# Side-chain preferences of an antibody Fv against a rubrerythrin-domain protein

The antibody covers a largely helical surface of the rubrerythrin diiron-binding domain-containing protein from Aerophobetes bacterium, where leucine and isoleucine side chains lie among lysines and acidic residues. All structures and binding outcomes here are computational predictions, not measurements.

Target sequence: MTEKEKLLLALKSALDLEEDFIVKLVPIYQSLVRFSELSEKEKKYVENILSIMESDSVEHKRIVESLIKKIKMEEKDGYQEDAL

Starting Fv: VH: DVQLQESGPSLVKPSQTLSLTCSVTGDSVTSDQWSWIRKFPGNRLEYMGFVRPSGSTYYNPSLKSRISITRDTSKNQYYLDLNSVTTEDTATYYCANTNFGYWGQGTLVTVSA VL: DIVLTQSPATLSVTPGNSVSLSCRASQSVFPFLHWYQQKSHESPRLLIKYDSFLQSGIPSRFSGSGSGTDFTLSINSVETEDFGMYFCQQDRSKNYTFGGGTKLEIK

The two are predicted to dock like this:
């Protein structure tokens, strides 16, 4: 595998992790909180934290997508594939 | 120099479990993930799932709880179990590495009464 | 699921001529689109990764290009060993999918 291919594979793995958190884990944790023994005040507090974490993951996903595009479109004119 | 080879029964009865082995030779089983793919009559390819070195798996939702992929790193092997098969599971089954650069030769499994 | 639609289903060509095979995705997958060749009674062979990266040992007459949802495999000066099935595959999602294939056959 070339260095570009290795890097694209790694960034795809990062996308998968962010997507898994957004699509799978957040809904699971929201459900666990909703049906928990916590007070309503505690439930709102934790749900707000989960919302912040979800927003952070959406932003990380955008950054990684931007990097993937840059690396795929990178032409080698001597500056280099290893200069991130 | 990496080689993959499928082995297992060529005939399975409906409602039984289809069990296949992929033997990996020519390099260490330290690759990131290993996959199962099948080709139906009529040349349609279907990705079935993978197992990572950590043991975590991903399965095609169309196979839901019928599929299990496991491994034995000491034997350099990984396995497919597909439960409750029907005649629609008749296909050629392939194992492949993470980037699909190496494929086994394929094994035809017929599901028939 | 991301559906990959390949066209044409069959493409007849005289050796020496050039061809283009199309793969269209139901949503954006760039650059996570890969091309395979499969000849009768053989396993699939990886030709191109990540839209355009020609794999080691694949003749330079093969090339890939694309963007977003539209991808093309080009074969310059088709040779007799090139006849067979061609599949595109995406791994943008973890639910990897394949196109239905294009059969390249002698005219």
């Amino acid at each position: 595998m070339t260095e570009k291919e290795k890097l694209l594979l790694a960034l795809k793995s990062a996308l998968d992790l962010e997507e898994d958190f957004i699509v799978k884990l957040v809904p699971i944790y929201q459900s666990l909180v909703r049906f928990s023994e916590l007070s309503e005040k505690e439930k709102k507090y934790v749900e707000n934290i989960l919302s912040i974490m979800e927003s952070d993951s959406v932003e990380h996903k955008r950054i990684v997508e931007s990097l993937i595009k840059k690396i795929k479109m990178e032409e080698k004119d001597g500056y280099q594939e290893d200069a991130l | 120099d990496v080689q993959l080879q499928e082995s297992g029964p060529s005939l399975v009865k409906p409602s039984q479990t289809l069990s296949l082995t992929c033997s990996v030779t020519g390099d260490s089983v330290t690759s990131d993930q290993w996959s199962w793919i099948r080709k139906f009559p009529g040349n349609r390819l279907e990705y079935m799932g993978f197992v990572r070195p950590s043991g975590s798996t991903y399965y095609n939702p169309s196979l839901k709880s019928r599929i299990s992929i496991t491994r034995d790193t000491s034997k350099n092997q990984y396995y497919l179990d597909l439960n409750s098969v029907t005649t629609e599971d008749t296909a050629t089954y392939y194992c492949a590495n993470t980037n699909f650069g190496y494929w086994g030769q394929g094994t035809l499994v017929t599901v028939s009464a | 699921d991301i559906v990959l639609t390949q066209s044409p289903a069959t493409l007849s060509v005289t050796p020496g001529n050039s061809v283009s095979l199309s793969c269209r995705a139901s949503q954006s997958v760039f650059p996570f689109l890969h091309w395979y060749q499969q000849k009768s009674h053989e396993s699939p062979r990886l030709l191109i990764k990540y839209d355009s990266f020609l794999q080691s040992g694949i003749p330079s007459r093969f090339s890939g290009s694309g963007s977003g949802t539209d991808f093309t495999l080009s074969i310059n000066s088709v040779e007799t060993e090139d006849f067979g099935m061609y599949f595109c595959q995406q791994d943008r999602s973890k639910n990897y999918t394949f196109g239905g294939g294009t059969k390249l056959e002698i005219k």

Antibody residues are marked HC (heavy chain) or LC (light chain) and numbered sequentially along each chain; unmarked residues belong to the target. Each mutant is made from and compared with the current lead, initially the starting Fv.

## The light-chain loops and their periphery

The first mutant changes LC aspartate 51 to glutamate in CDR-L2 and LC lysine 94 to histidine in CDR-L3. The original residues form salt bridges with Lys72 and Asp20, respectively. Predicted affinity is lower. LC Glu51 keeps its bridge and LC His94 hydrogen-bonds to Asp20, but the antibody shifts and LC Tyr50 leaves Glu5 and Leu8, a loss that may outweigh the new contacts.

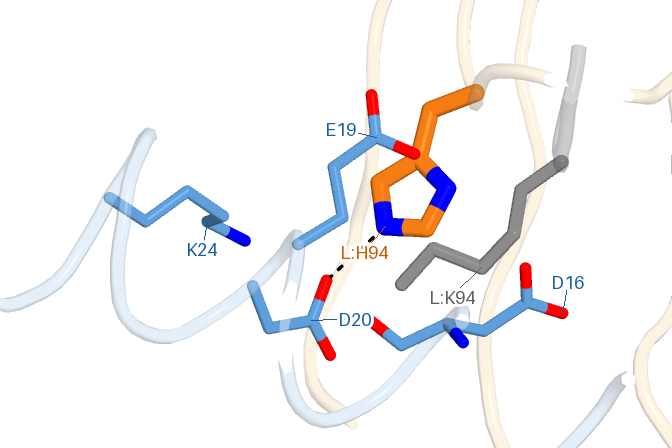
LC lysine 94 to histidine near Asp16, Glu19 and Asp20, with the old side chain gray, the new one orange and target residues blue. These views use one predicted model apiece and draw its polar contacts as dashes; only those that persist from model to model count as bonds in the text.

Within CDR-L2, LC tyrosine 50 to isoleucine is paired with LC phenylalanine 53 to leucine. Both rings rest on Glu5 and Leu8, and the second also meets Lys4 and Lys72. The calculation strongly disfavors the pair and yields no reliable complex. Smaller aliphatic groups may not replace the rings' broad faces.

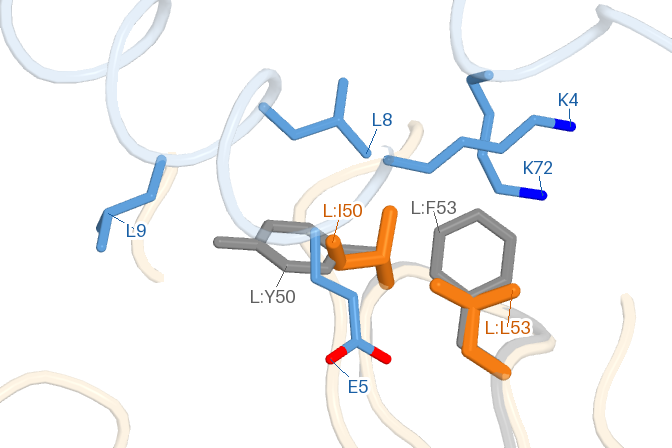
LC Ile50 and LC Leu53, superimposed on the lead's pose near Glu5, Leu8 and Lys72.

Another mutant combines LC tyrosine 50 to glutamate, LC phenylalanine 53 to glutamine, LC glutamine 55 to histidine and LC arginine 92 to tryptophan. Besides the same rings, this replaces a hydrogen-bond partner of Glu5 and an arginine that bridges to Glu19 and Glu65. It comes out far behind in the prediction, with no dependable geometry. Lost packing and lost charge pairing could both contribute.

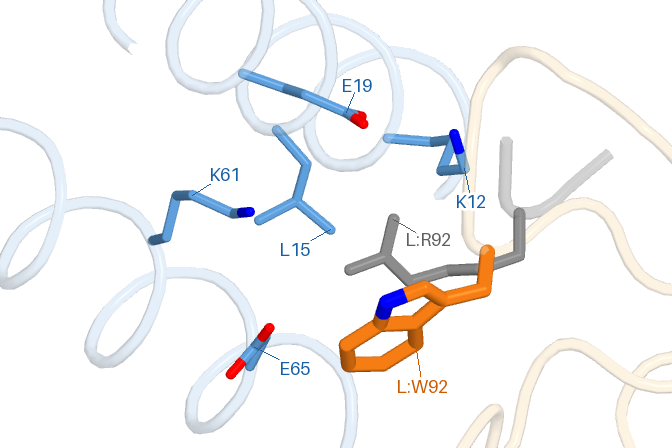
LC arginine 92 to tryptophan, with Lys12, Glu19 and Glu65.

LC phenylalanine 32 to aspartate, at a CDR-L1 position touching Lys12 and Ile68, accompanies LC tyrosine 50 to threonine. The combination is predicted to diminish binding sharply. The antibody cannot be placed with certainty, perhaps partly because a carboxylate is costly to bury against isoleucine.

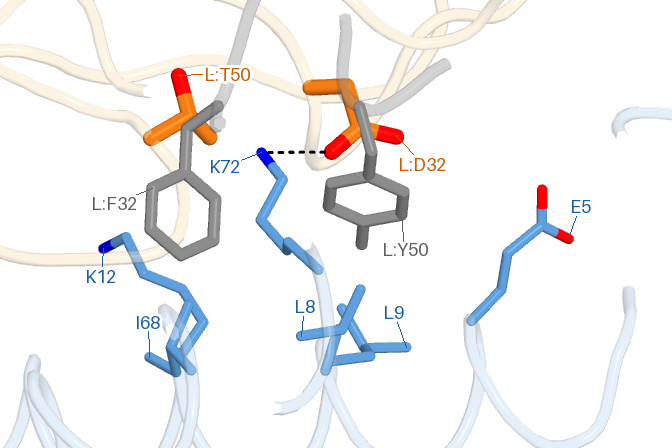
The substituted LC Asp32 and LC Thr50, with Leu8, Lys12 and Ile68.

LC phenylalanine 53 to tyrosine adds a hydroxyl to the ring over Leu8, while LC lysine 94 to arginine enlarges the partner of Asp20. This mutant is disfavored by the calculation. The tyrosine reaches Glu75 and the arginine adds a bridge to Asp16, but LC Asp51 loses its bridge to Lys72, which may cost more.

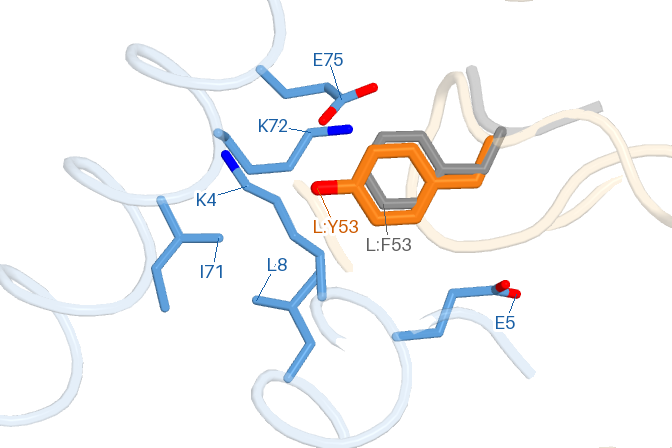
LC phenylalanine 53 to tyrosine, with Leu8, Lys72 and Glu75.

The next mutant carries HC asparagine 99 to aspartate, LC phenylalanine 30 to isoleucine, LC aspartate 51 to glutamate and LC serine 52 to aspartate. HC Asn99 grazes Met1; the LC residues all contact Lys72, and LC Phe30 also meets Met73. Predicted affinity falls. Both new LC carboxylates pair with Lys72, but LC Ile30 makes no lasting contact, so extra charge pairing may not repay lost packing.

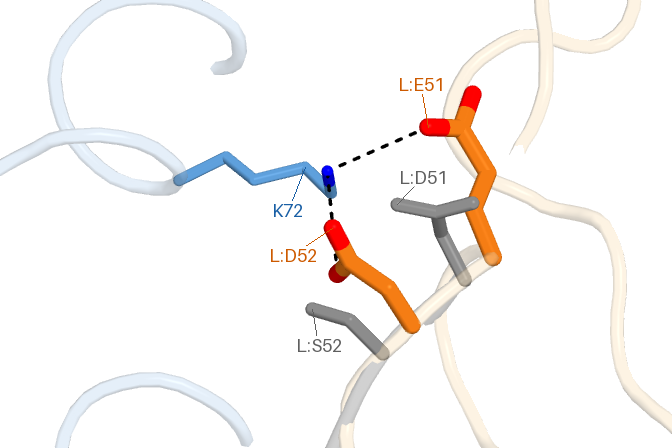
The substituted LC Glu51 and LC Asp52 beside Lys72.

HC aspartate 32 to histidine, at a CDR-H1 site without stable contacts, is combined with LC tyrosine 50 to tryptophan over Glu5 and Leu8. Predicted affinity is much lower, and no credible arrangement emerges. If the LC substitution is responsible, aromatic character alone is insufficient there.

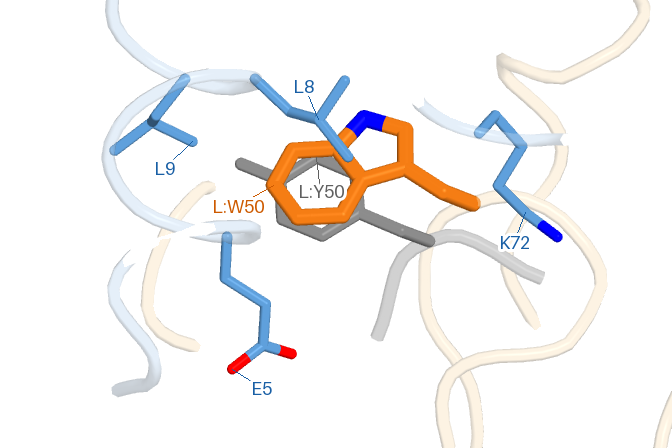
LC tyrosine 50 to tryptophan, with Glu5, Leu8 and Leu9.

HC threonine 30 to serine and HC proline 53 to glutamine alter positions that do not engage the target. With them come LC phenylalanine 30 to isoleucine, beside Lys72 and Met73, and LC lysine 94 to arginine, beside Asp20. The mutant comes out behind in the prediction. LC Arg94 again bridges to Asp16 and Asp20, apparently without compensating for the disengaged LC Ile30.

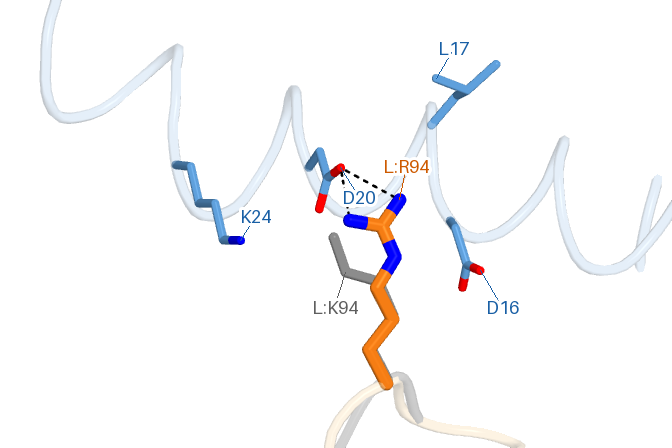
LC lysine 94 to arginine, with Asp16, Asp20 and Lys24.

HC asparagine 99 to aspartate, near Met1, returns alongside LC tyrosine 50 to aspartate. The calculation heavily disfavors this mutant and leaves its contacts uncertain. A short acid would plausibly repel Glu5 and leave Leu8 uncovered.

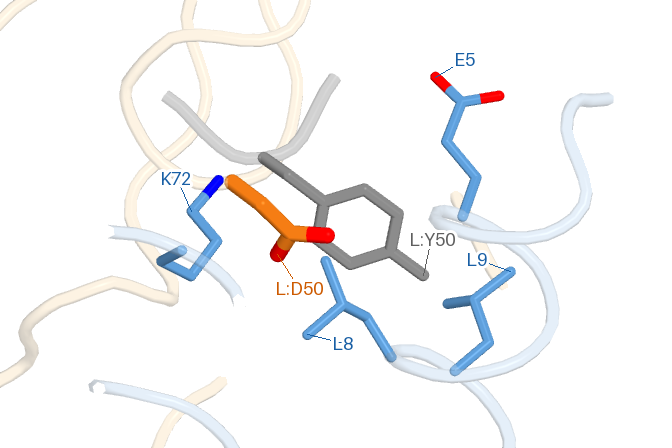
LC tyrosine 50 to aspartate, with Glu5 and Leu8.

LC phenylalanine 30 to tyrosine modifies the ring against Lys72 and Met73, and LC tyrosine 50 to serine removes the one against Glu5 and Leu8. Predicted affinity drops steeply. No trustworthy complex is available, but removing a ring seems a likelier cause than adding a hydroxyl.

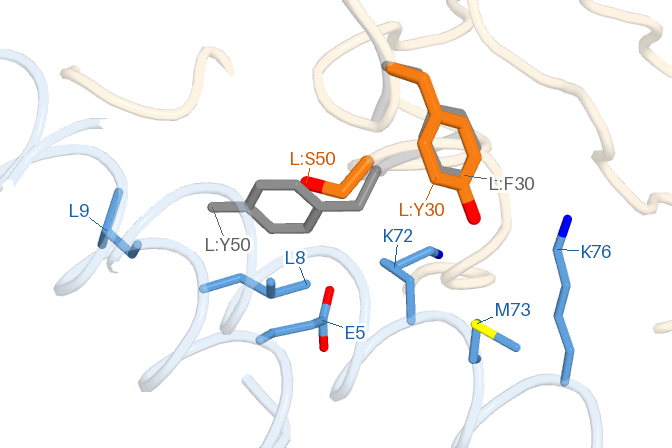
The substituted LC Ser50 and LC Tyr30, with Leu8, Lys72 and Met73.

The same positions undergo LC phenylalanine 30 to tryptophan and LC tyrosine 50 to glutamine, joined by LC arginine 92 to threonine and LC serine 93 to glutamate. The arginine pairs with Glu19 and Glu65, and the serine brushes Lys12. This mutant trails far behind in the prediction, without a settled placement. Besides losing LC Tyr50, it makes CDR-L3 more negative near acidic residues, which may add repulsion.

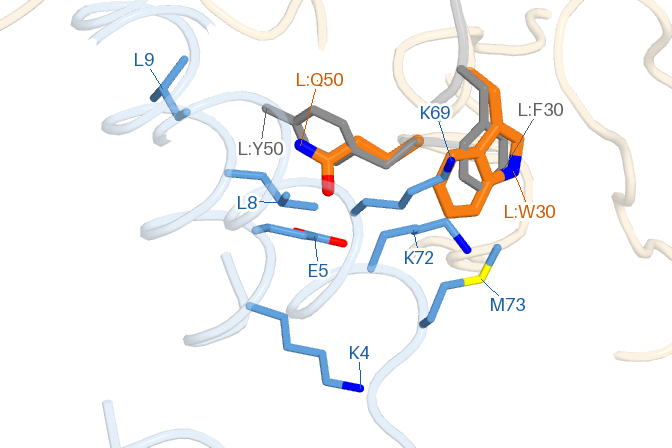
LC Gln50 and LC Trp30, overlaid on the lead's pose near Glu5, Leu8 and Met73.

## CDR-H2 and the light-chain contacts

HC serine 56 to phenylalanine and HC phenylalanine 100 to leucine affect positions lacking persistent contacts. They accompany LC phenylalanine 30 to leucine, by Lys72 and Met73, and LC serine 93 to glycine, by Lys12. The set is predicted to boost binding and becomes the current lead.

In a shifted pose, HC Phe56 lies against Asp20, Lys24 and Leu25, and HC Arg52 bridges to Asp16, while LC Arg92 loses its bridge to Glu19. The larger CDR-H2 footprint probably helps, although no substitution can be credited alone.

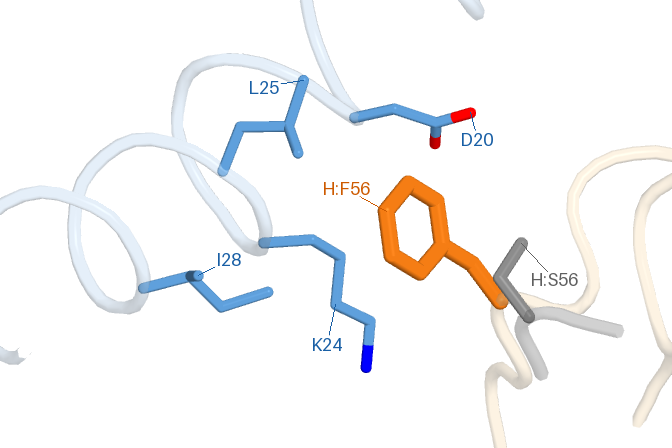
HC serine 56 to phenylalanine near Asp20, Lys24 and Leu25, with the previous antibody superimposed on the new pose.

On this lead, HC arginine 52 to serine and HC tyrosine 58 to histidine replace side chains that bond to Asp20. LC tyrosine 50 to phenylalanine and LC phenylalanine 53 to lysine simultaneously alter the rings over Glu5 and Leu8. Predicted affinity is far lower, with no well-defined complex. Since separate patches change together, the value of the LC Tyr50 hydroxyl remains unresolved.

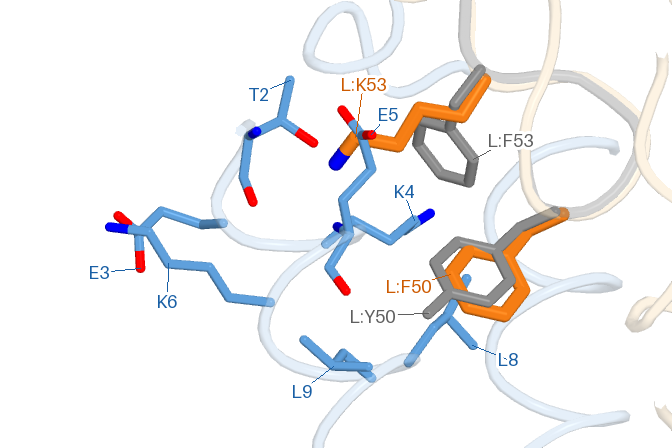
LC Phe50 and LC Lys53, placed on the lead's pose near Lys4, Glu5 and Leu8.

LC proline 31 to valine changes a contact with Ile68 and Lys72, and LC phenylalanine 53 to histidine changes one with Lys4, Glu5 and Leu8. The calculation favors this mutant, and both substitutions are carried forward. Those contacts persist, LC His53 hydrogen-bonds to Glu75, and LC Leu30 settles against Glu65 and Lys69. Histidine may suit this charged edge as a flat yet polar ring, while valine may let CDR-L1 adjust.

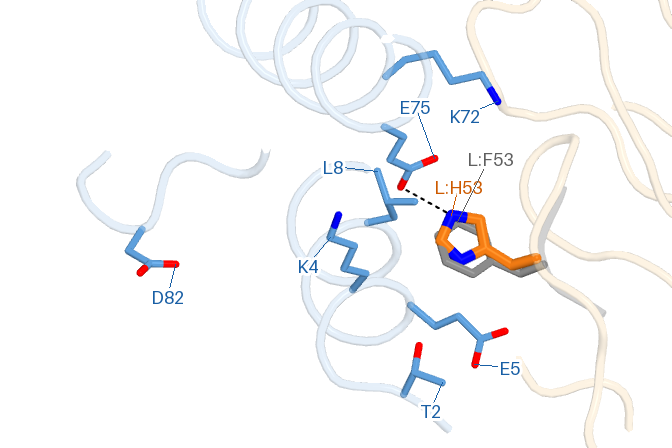
LC phenylalanine 53 to histidine, with Lys4, Glu5, Leu8 and Glu75.

LC phenylalanine 32 to tryptophan enlarges the ring against Lys12, Leu15 and Ile68, and LC lysine 94 to histidine replaces a residue now touching Val23. The pair comes out ahead in the prediction and becomes the current lead. LC Trp32 extends to Leu8, plausibly covering more nonpolar surface, and LC His94 hydrogen-bonds to Glu19 while retaining Val23. The same histidine appears in an earlier, disfavored mutant, so the pose or the accompanying substitution may matter.

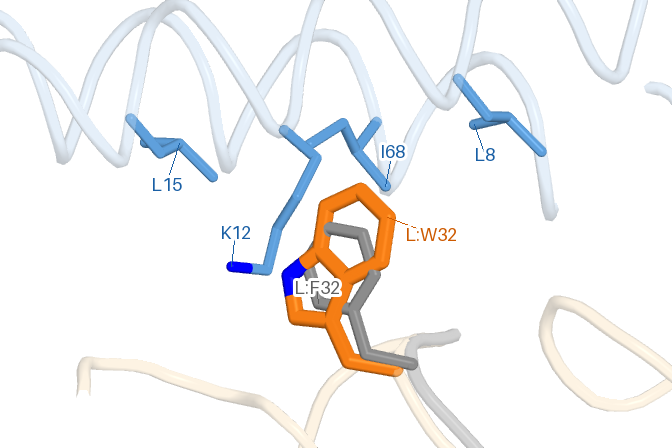
LC phenylalanine 32 to tryptophan, with Leu8, Lys12, Leu15 and Ile68.

A further mutant combines HC threonine 57 to leucine, LC tyrosine 50 to histidine, LC aspartate 51 to arginine and LC tyrosine 96 to histidine. In order, the originals make a backbone hydrogen bond with Lys24, cover Glu5 and Leu8, pair with Lys72 and skim Lys12. It is predicted to diminish binding greatly, and its orientation is uncertain. Charge reversal beside Lys72 and the loss of LC Tyr50 are both plausible causes.

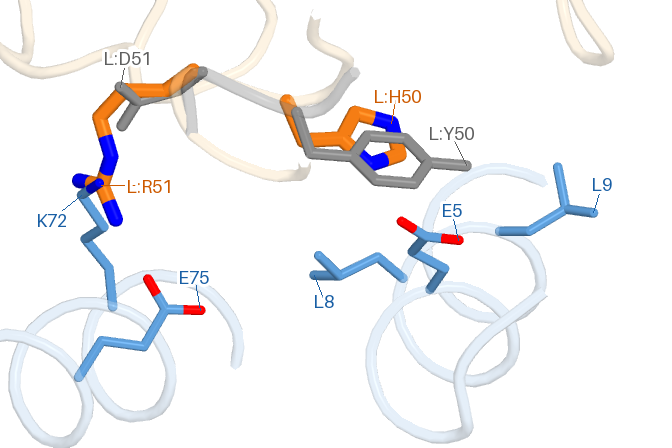
LC His50 and LC Arg51, overlaid on the lead's pose near Glu5, Leu8 and Lys72.

HC phenylalanine 56 to isoleucine, over Asp20, Lys24 and Leu25, is paired with LC leucine 54 to arginine, marginally in contact with Glu5. Predicted affinity is essentially unchanged, and the current lead stays. LC Arg54 remains peripheral, and HC Ile56 keeps Asp20 and Lys24 but not Leu25, suggesting that this contact is dispensable.

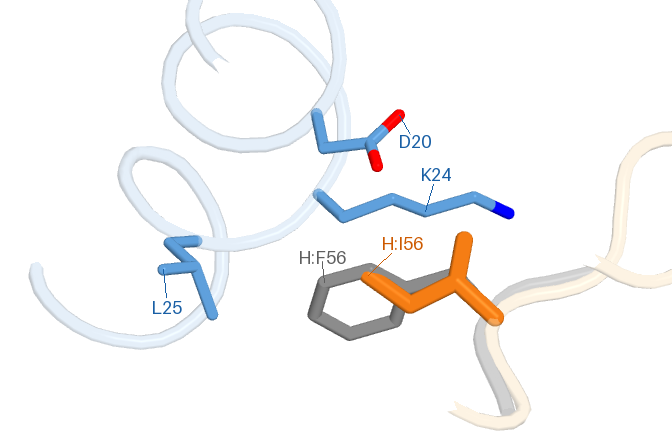
HC phenylalanine 56 to isoleucine, with Asp20, Lys24 and Leu25.

## The complete interface

The best design carries HC Phe56, HC Leu100, LC Leu30, LC Val31, LC Trp32, LC His53, LC Gly93 and LC His94. It comes out far ahead of the starting Fv in the prediction, with a confidently modelled interface.

Final Fv: VH: DVQLQESGPSLVKPSQTLSLTCSVTGDSVTSDQWSWIRKFPGNRLEYMGFVRPSGFTYYNPSLKSRISITRDTSKNQYYLDLNSVTTEDTATYYCANTNLGYWGQGTLVTVSA VL: DIVLTQSPATLSVTPGNSVSLSCRASQSVLVWLHWYQQKSHESPRLLIKYDSHLQSGIPSRFSGSGSGTDFTLSINSVETEDFGMYFCQQDRGHNYTFGGGTKLEIK

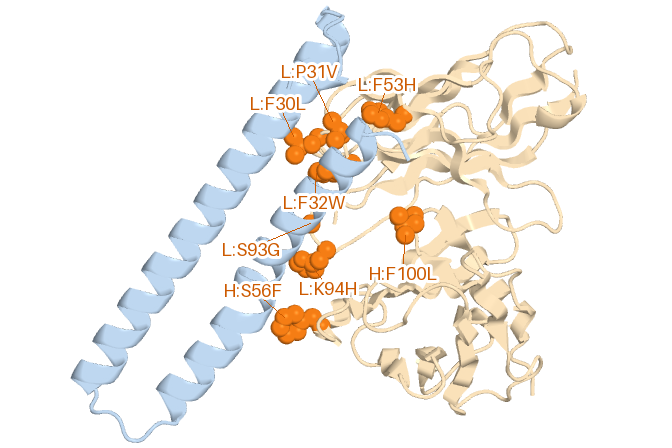
The final complex, with the target pale blue, the antibody pale orange and side chains that differ from the start as orange spheres.

The predictions favor a large aromatic at LC 32 over Leu8, Leu15 and Ile68, and tyrosine at LC 50 against Glu5 and Leu8. Nonpolar residues at LC 30 and LC 31 cover the stretch from Glu65 to Lys72, and a bulky hydrophobic residue at HC 56, not necessarily aromatic, rests on Asp20 and Lys24.

Around this core, the favored designs match polar partners: LC Asp51 with Lys72, HC Arg52 with Asp16 and Asp20, and LC Arg92 with Glu65. Hydrogen bonds link HC Tyr58 to Asp20, LC Gln55 to Glu5, LC His53 to Glu75 and LC His94 to Glu19.

The calculations argue most against replacing LC Tyr50: every mutant lacking it falls far behind, although each also carries other substitutions. They also suggest avoiding charge on the nonpolar patch, like charges facing each other, and extra salt bridges gained at the expense of existing contacts.